A nanobody against a bacterial ubiquitin-like domain

The starting design is a 122-residue nanobody that sits against its target, a ubiquitin-like domain-containing protein from the Terrabacteria group, mainly through its CDR3 loop. All structures and binding effects described here are inferred by computation, not observed.

Target: MSATATPSKVRLFLEDHTGNKRREARVAAEAPVRELVPAVITALGLPTTDPRGRPQHYHLAYENRQLQMEETLEAAGVVEGATLTVVPEMTAG

Starting design: QVQLQESGGGSVQAGGSLKLSCAASGRTISNYAMGWFRQAPGQDREFVATIEPGGNTFYADSVKGRFTISRDNAKNTGYLQMNSLKPEDTAVYYCAADRERLGRLSSDADYWGQGTQVTVSS

Residues are numbered sequentially along each chain, not by an antibody scheme. The binder's Glu100 and Leu102 form backbone hydrogen bonds with target Arg26, and Leu102 rests against target Ala25, Ala39 and Ala43. Binder Asp98 and Asp110 make salt bridges to target Lys9, which also has binder Arg101 close by. Binder residues 106 to 108 gather around target Ser8, while binder Arg104 and Phe58 meet Glu35 on the target's helix. Each mutant is built on, and compared with, the best design so far, called the parent.

What is the expected effect of E100Q+L105F+S107T on binding? It is expected to diminish binding. In the parent, binder Glu100 pairs with target Arg26, Leu105 grazes target Ala28 and Ser107 hydrogen-bonds to target Ser8. The mutant has no reliable pose, so the loss cannot be traced to any one of these CDR3 changes.

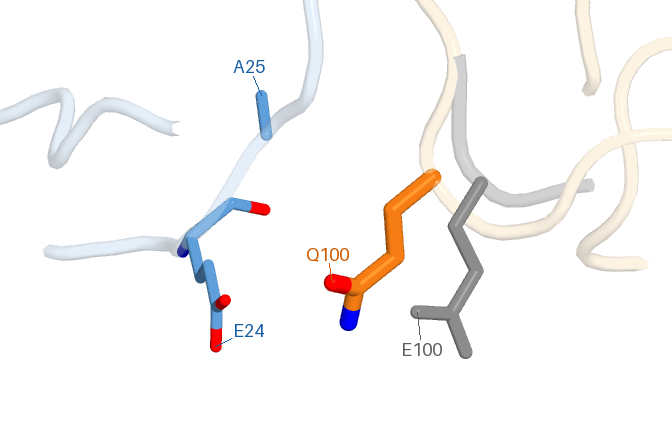
E100Q near target Glu24 and Ala25, with the old side chain in gray, the new one in orange and target residues in blue. Each close-up shows one of several predicted models, with close polar atoms joined by dashes; the text counts only contacts that most of the models share.

Does N56I+E100D+R101V at least match the parent? Yes, it is predicted to surpass it and becomes the new parent. In CDR2, Ile56 packs against target Thr42, which asparagine only brushed. Asp100 keeps the backbone bond to target Arg26, and Val101 lies against that arginine without placing a positive charge beside target Lys9. Binder Asp98 and Arg99 gain a salt bridge and a backbone bond, respectively, to Arg26. Less repulsion and better packing may both contribute.

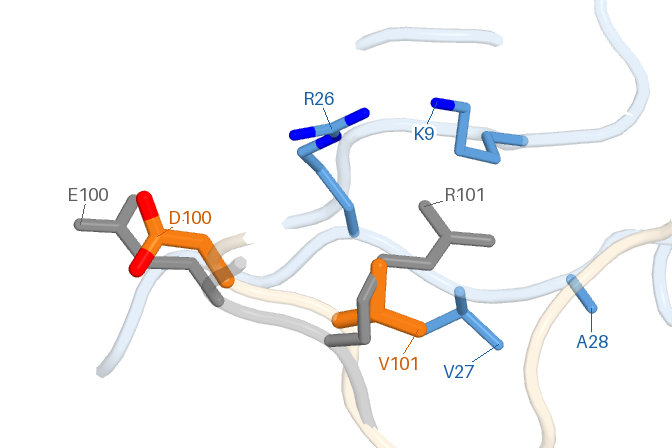
R101V and E100D with target Lys9, Arg26, Val27 and Ala28.

Is binding increased, decreased or unchanged by E52R+D98N? It is predicted to be greatly decreased, and no dependable pose emerges. Binder Glu52 had only skimmed target Ala39, but Asp98 bridged target Lys9 and Arg26, which neutral asparagine cannot do. Both mutations also make the binder more positive, plausibly a poor match for this basic patch.

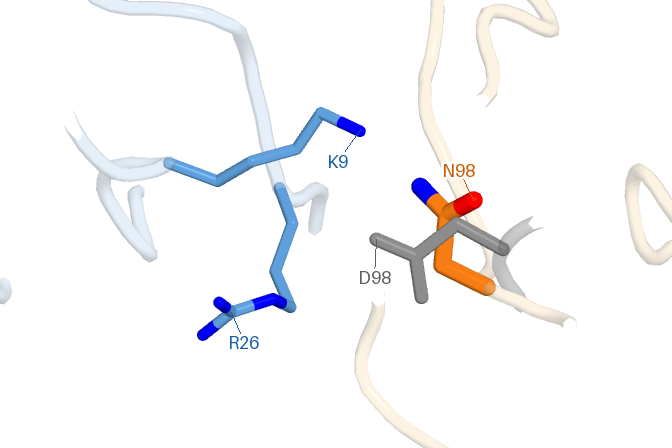
D98N with target Lys9 and Arg26.

How should F58Y+L105F affect binding? It is expected to diminish it sharply. The parent's Phe58 lies against target Glu35 and Ala39, and its Leu105 just reaches target Ala28. Both replacements are larger, so crowding is possible, but the mutant gives no trustworthy pose in which to check.

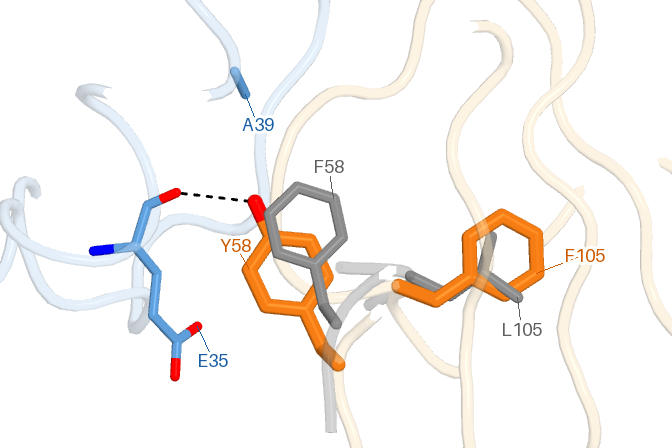
F58Y and L105F with target Glu35 and Ala39.

Is I29L+P53S at least as good as the parent? Yes, it is predicted to be better, and both mutations are carried forward. Neither binder position, 29 in CDR1 or 53 in CDR2, touches the target steadily before or after. Binder Asp110 gains a salt bridge to target Arg26, while Arg99 loses its backbone bond there. Any benefit seems indirect, perhaps through loop shape.

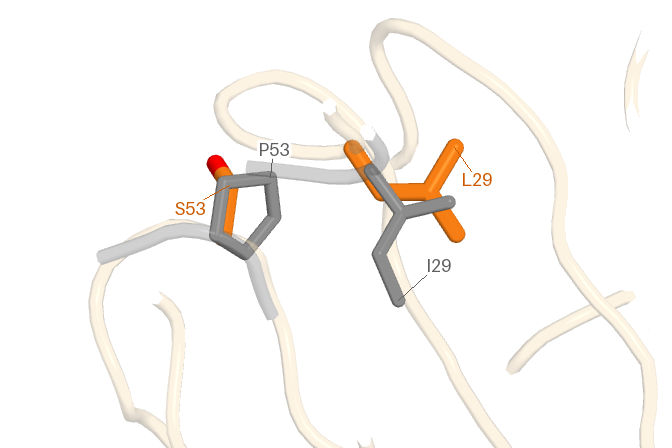
I29L and P53S, with no target residue near enough to draw.

Does E52D+F58H+S107D raise binding, lower it or leave it alone? It raises predicted binding, and this mutant becomes the parent. Each new binder residue keeps its predecessor's role: Asp52 grazes target Ala39, His58 packs against target Glu35 and Asp107 hydrogen-bonds to target Ser8. Binder Arg104 adds a backbone bond to Glu35, while Ser106 loses contact with target Lys9. These small differences do not reveal which mutation helps.

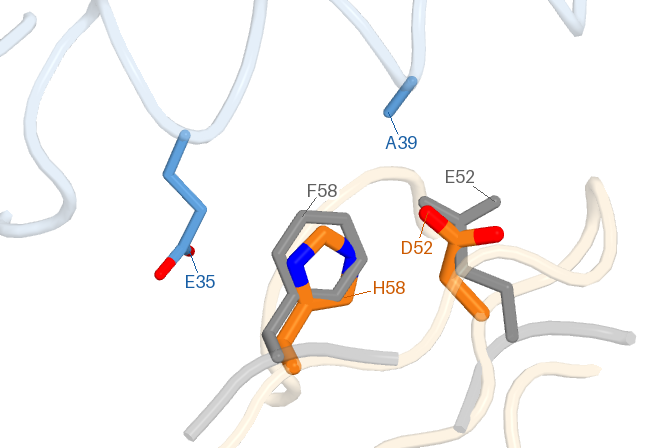
F58H and E52D with target Glu35 and Ala39.

What should R99G+A109V do to binding? It is expected to weaken it greatly. Binder Arg99 sat near the like charge of target Arg26 and Ala109 brushed target Lys9, but neither replacement holds a steady contact. The pose shifts, costing binder Arg104 its packing and backbone bond with target Glu35, and Ser106 its packing on target Ser8. A flexible glycine or a branched valine may unsettle CDR3.

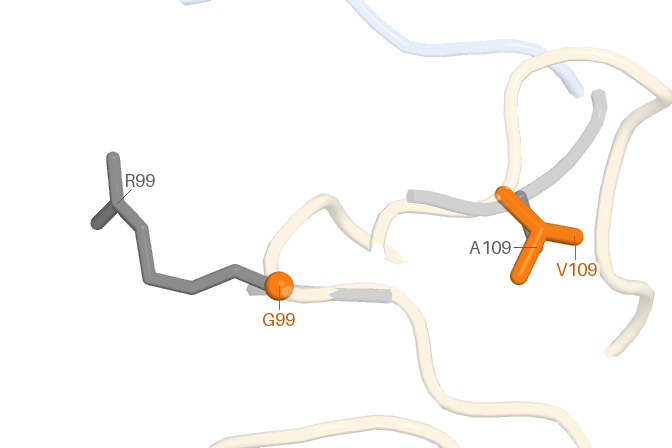
R99G and A109V, with the parent overlaid on the mutant's pose and no target residue close enough to show.

Can G54H+V101S hold the parent's level? No, it is predicted to fall short. Binder Gly54 hardly reached target Thr42, whereas His54 packs against both Thr42 and Ala43. Ser101 touches target Arg26 as lightly as valine does in the parent. Binder Leu102 and Ser106 even gain packing, so the contacts do not explain the decline.

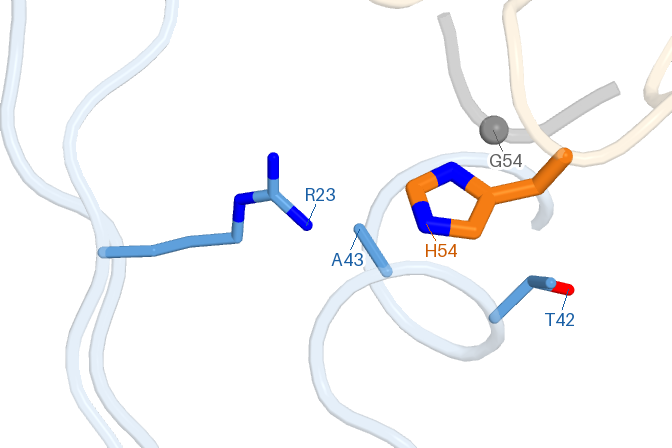
G54H with target Arg23, Thr42 and Ala43.

Does binding go up, go down or stay level with R99E+D110Q? It goes far down in the prediction. Glu99 removes a like charge beside target Arg26, yet only grazes that residue and target Arg23. Gln110 loses the salt bridges that aspartate made to target Lys9 and Arg26, and the pose moves. Those bridges are a likely cause, though Arg99 may matter too.

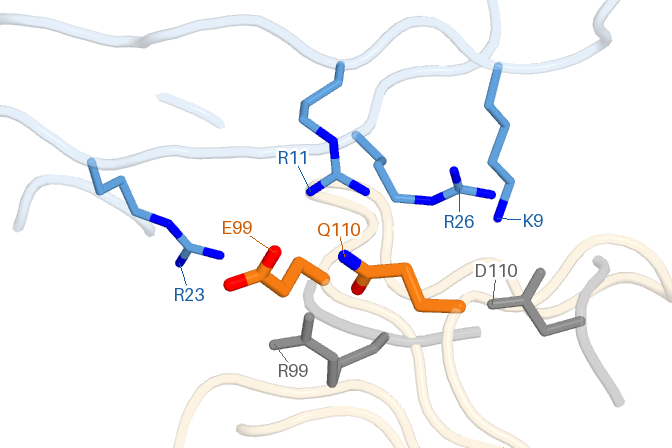
R99E and D110Q with target Lys9, Arg11, Arg23 and Arg26.

What effect is expected from S53D+D100E+D107Y? Binding is expected to be much weaker. Binder position 53, previously out of contact, gains a salt bridge to target Arg23. However, Glu100, while keeping its backbone bond, brings its charge near target Glu24, and Tyr107 trades the hydrogen bond to target Ser8 for glancing contacts. Binder Arg104 also loosens on target Glu35. One new salt bridge apparently cannot offset all this.

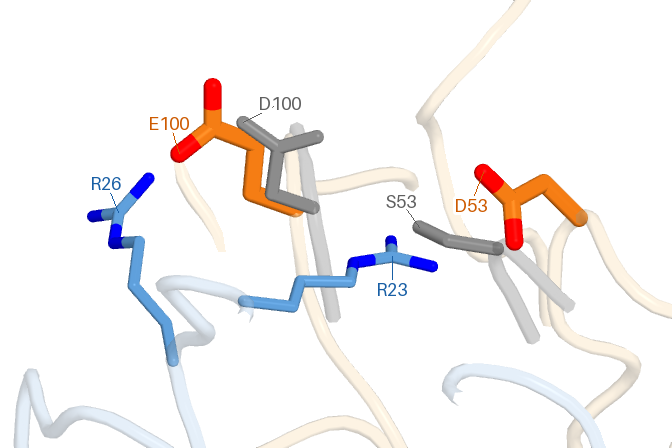
D100E and S53D with target Arg23 and Arg26.

Does V101W+D107Y measure up to the parent? No, it is predicted to fall far short, with no reliable pose. Large aromatic groups replace binder Val101, which lightly touched target Arg26, and Asp107, which hydrogen-bonded to target Ser8. Their bulk may keep CDR3 from seating.

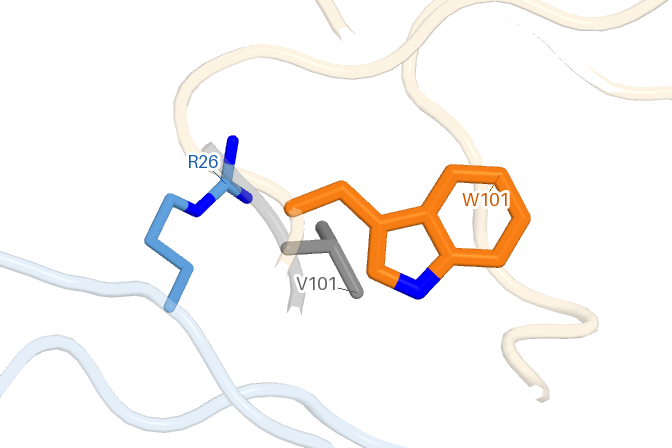
V101W with target Arg26.

Would D100Y+R104L+S106G increase, decrease or preserve binding? A large decrease is predicted, and the pose is uncertain. Leucine cannot form binder Arg104's salt bridge to target Glu35, and glycine removes the Ser106 side chain from beside target Ser8 and Ala28. Tyr100 adds bulk where the binder's backbone meets target Arg26. Any of these could be responsible.

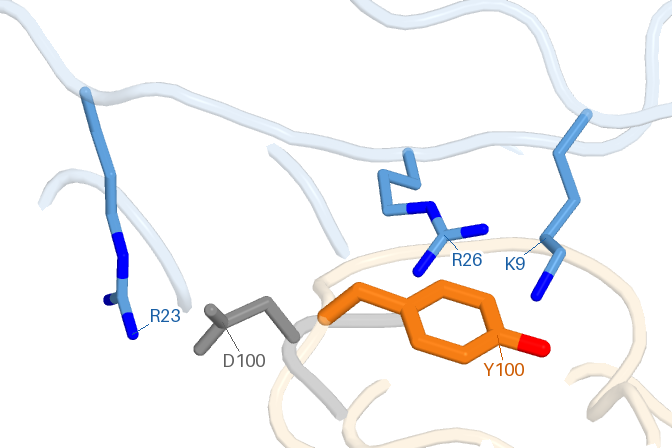
D100Y with target Lys9, Arg23 and Arg26.

How is D100Y+L102D+S106R expected to change binding? It is expected to diminish it greatly, leaving no credible pose. The parent's Leu102 nestles among target Ala25, Val40 and Ala43, a nonpolar site where burying aspartate should be costly. Arg106 would also put a long, positive side chain near target Ser8, and Tyr100 again enlarges the residue paired with target Arg26, so the blame may be shared.

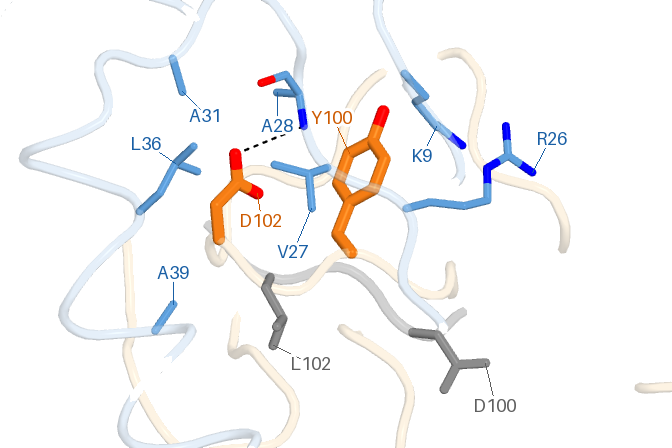
L102D and D100Y with target residues including Arg26, Val27, Leu36 and Ala39.

Does D98V+V101F clear the bar set by the parent? No, predicted binding is far weaker. Phe101 spreads over target Lys9, Arg26, Val27 and Ala28, much more than valine reached. But Val98 merely packs against Lys9, where aspartate made salt bridges to both Lys9 and Arg26. Binder His58 and Arg104 also lose packing on the target's helix. Extra nonpolar contact seems a poor substitute for charge pairing here.

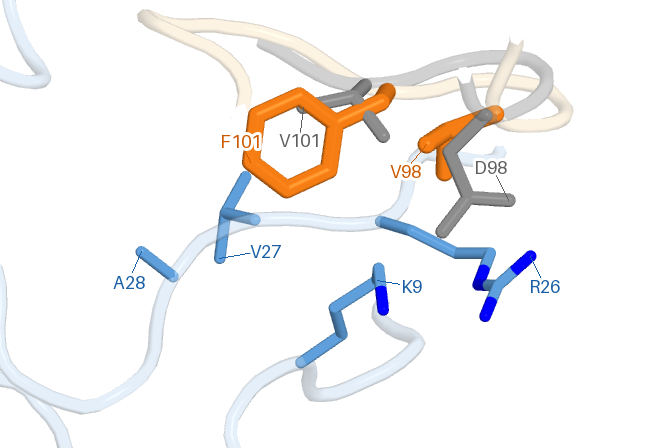
V101F and D98V with target Lys9, Arg26, Val27 and Ala28.

Is binding stronger, weaker or the same with R104M+D108W? It is predicted to be much weaker, without a dependable pose. Methionine keeps some of binder Arg104's length but lacks the charge that paired with target Glu35. Tryptophan replaces the compact Asp108, which fitted against target Ser8 and Lys9. Two separate anchors are probably disturbed at once.

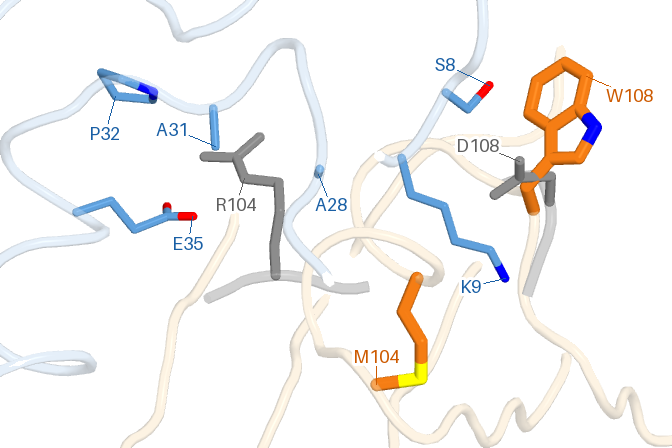
D108W and R104M, overlaid on the parent's pose, with target residues including Ser8, Lys9, Ala31 and Glu35.

What is the likely effect of L102V+S106E? Binding is expected to drop steeply. Val102 keeps the backbone bond to target Arg26 and still touches Ala25 and Val40, but contacts Ala39 in place of Ala43. Glu106 retains target Ala28 and loses Ser8. Binder Arg104 and Asp108 each give up a backbone bond, despite gains such as a salt bridge from binder Asp100 to target Arg23. The loop may need leucine's reach, serine's small size or both.

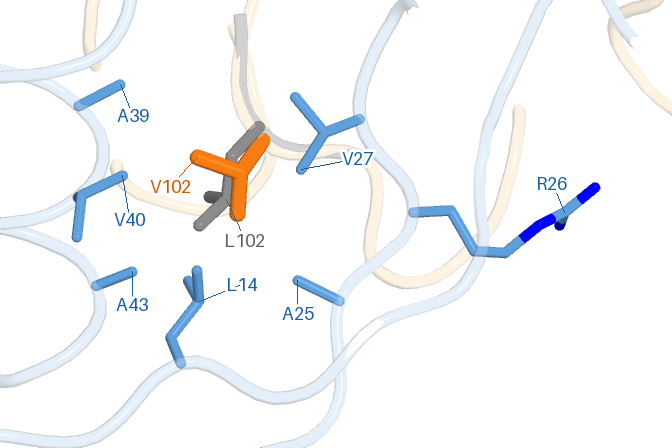
L102V with target residues including Leu14, Ala25, Ala39, Val40 and Ala43.

Does D52N+H58F+R99T equal or beat the parent? No, it is predicted to fall well below it. Asn52 still grazes target Ala39, and Phe58 packs against target Glu35 as histidine did. Thr99 exchanges a like-charge approach to target Arg26 for hydrogen bonds, and binder Leu102 gains packing. The contacts look favorable and leave this result unexplained.

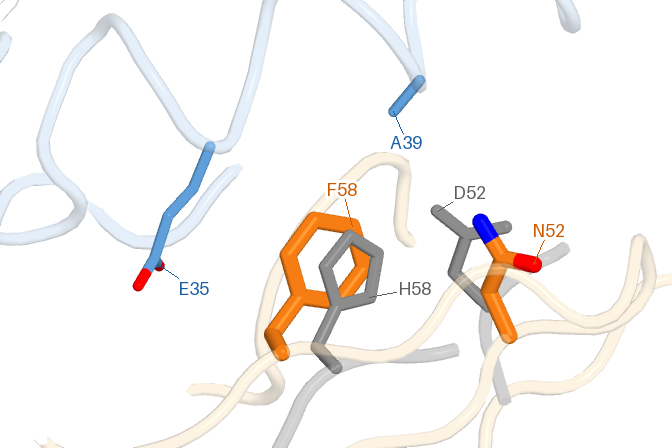
H58F and D52N with target Glu35 and Ala39.

Is binding increased, decreased or unchanged by D100T+V101D? The prediction is a large decrease, with no convincing pose. In the parent, Asp100 bonds through its backbone to target Arg26, and Val101 lightly touches it. Moving the acid one place along might seem harmless, but the new side chains may disfavor the backbone shape this pairing needs.

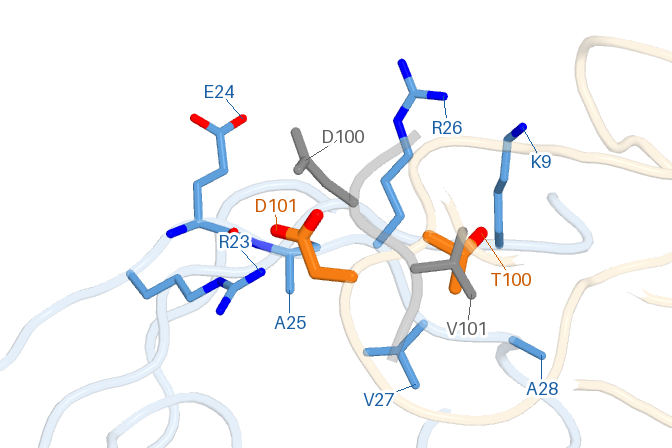
D100T and V101D, overlaid on the parent's pose, with target Lys9 and Arg23 through Ala28.

What is the expected effect of H58Y+D100R? It is expected to diminish binding. Tyr58 still packs against target Glu35, and Arg100 keeps the backbone bond to target Arg26, showing that this bond needs no acidic side chain. Binder Asp108 gains a hydrogen bond to target Lys9, but Arg104 loses its packing on target Ala31 and its backbone bond to Glu35, which may account for the decline.

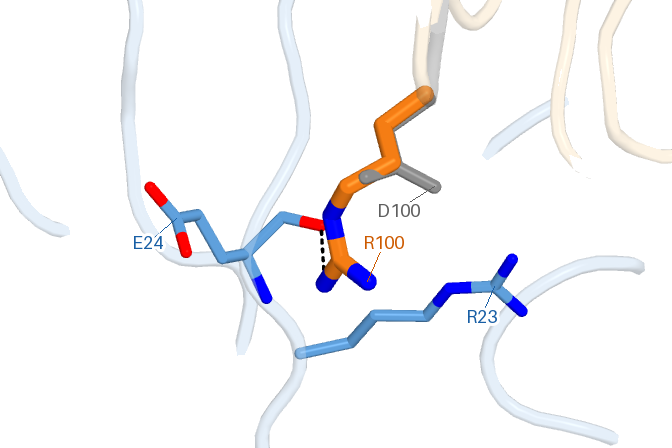
D100R with target Arg23 and Glu24.

The best design overall carries I29L+E52D+P53S+N56I+F58H+E100D+R101V+S107D. It has a confidently modelled interface and is predicted to bind far better than the start.

Final design: QVQLQESGGGSVQAGGSLKLSCAASGRTLSNYAMGWFRQAPGQDREFVATIDSGGITHYADSVKGRFTISRDNAKNTGYLQMNSLKPEDTAVYYCAADRDVLGRLSDDADYWGQGTQVTVSS

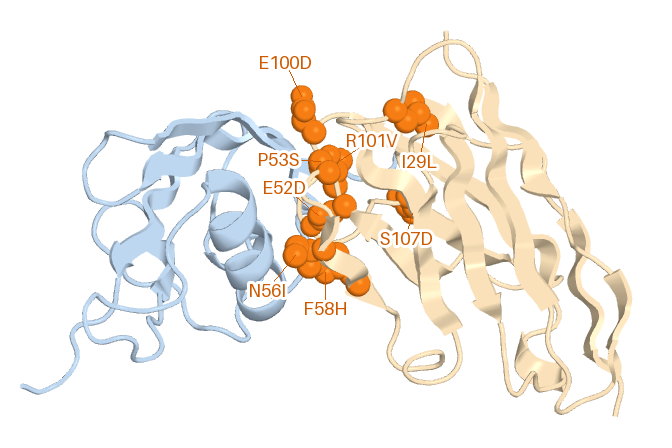
The whole final complex, with the target in pale blue, the binder in pale orange and side chains that differ from the start as orange spheres.

The predictions favor a CDR3 whose backbone pairs with target Arg26 at positions 100 and 102, with aspartates at 98 and 110 bridging target Lys9 and Arg26. They favor leucine at 102 for the nonpolar patch of target Ala25, Val40 and Ala43, and arginine at 104 for target Glu35. Compact polar residues, Ser106, Asp107 and Asp108, suit the stretch around target Ser8. In CDR2, Ile56 and His58 add packing against target Thr42 and Glu35. Aspartate at 100 and valine at 101 are the preferred choices among those tried.

The predictions disfavor removing the salt-bridging charges, shortening or charging Leu102, and adding bulky aromatics to CDR3. Every mutant that replaces Arg99 also fares much worse, despite that residue's closeness to target Arg26. Because mutations always come in groups, these preferences are inferences about individual positions, and added contacts alone are no guarantee of better predicted binding.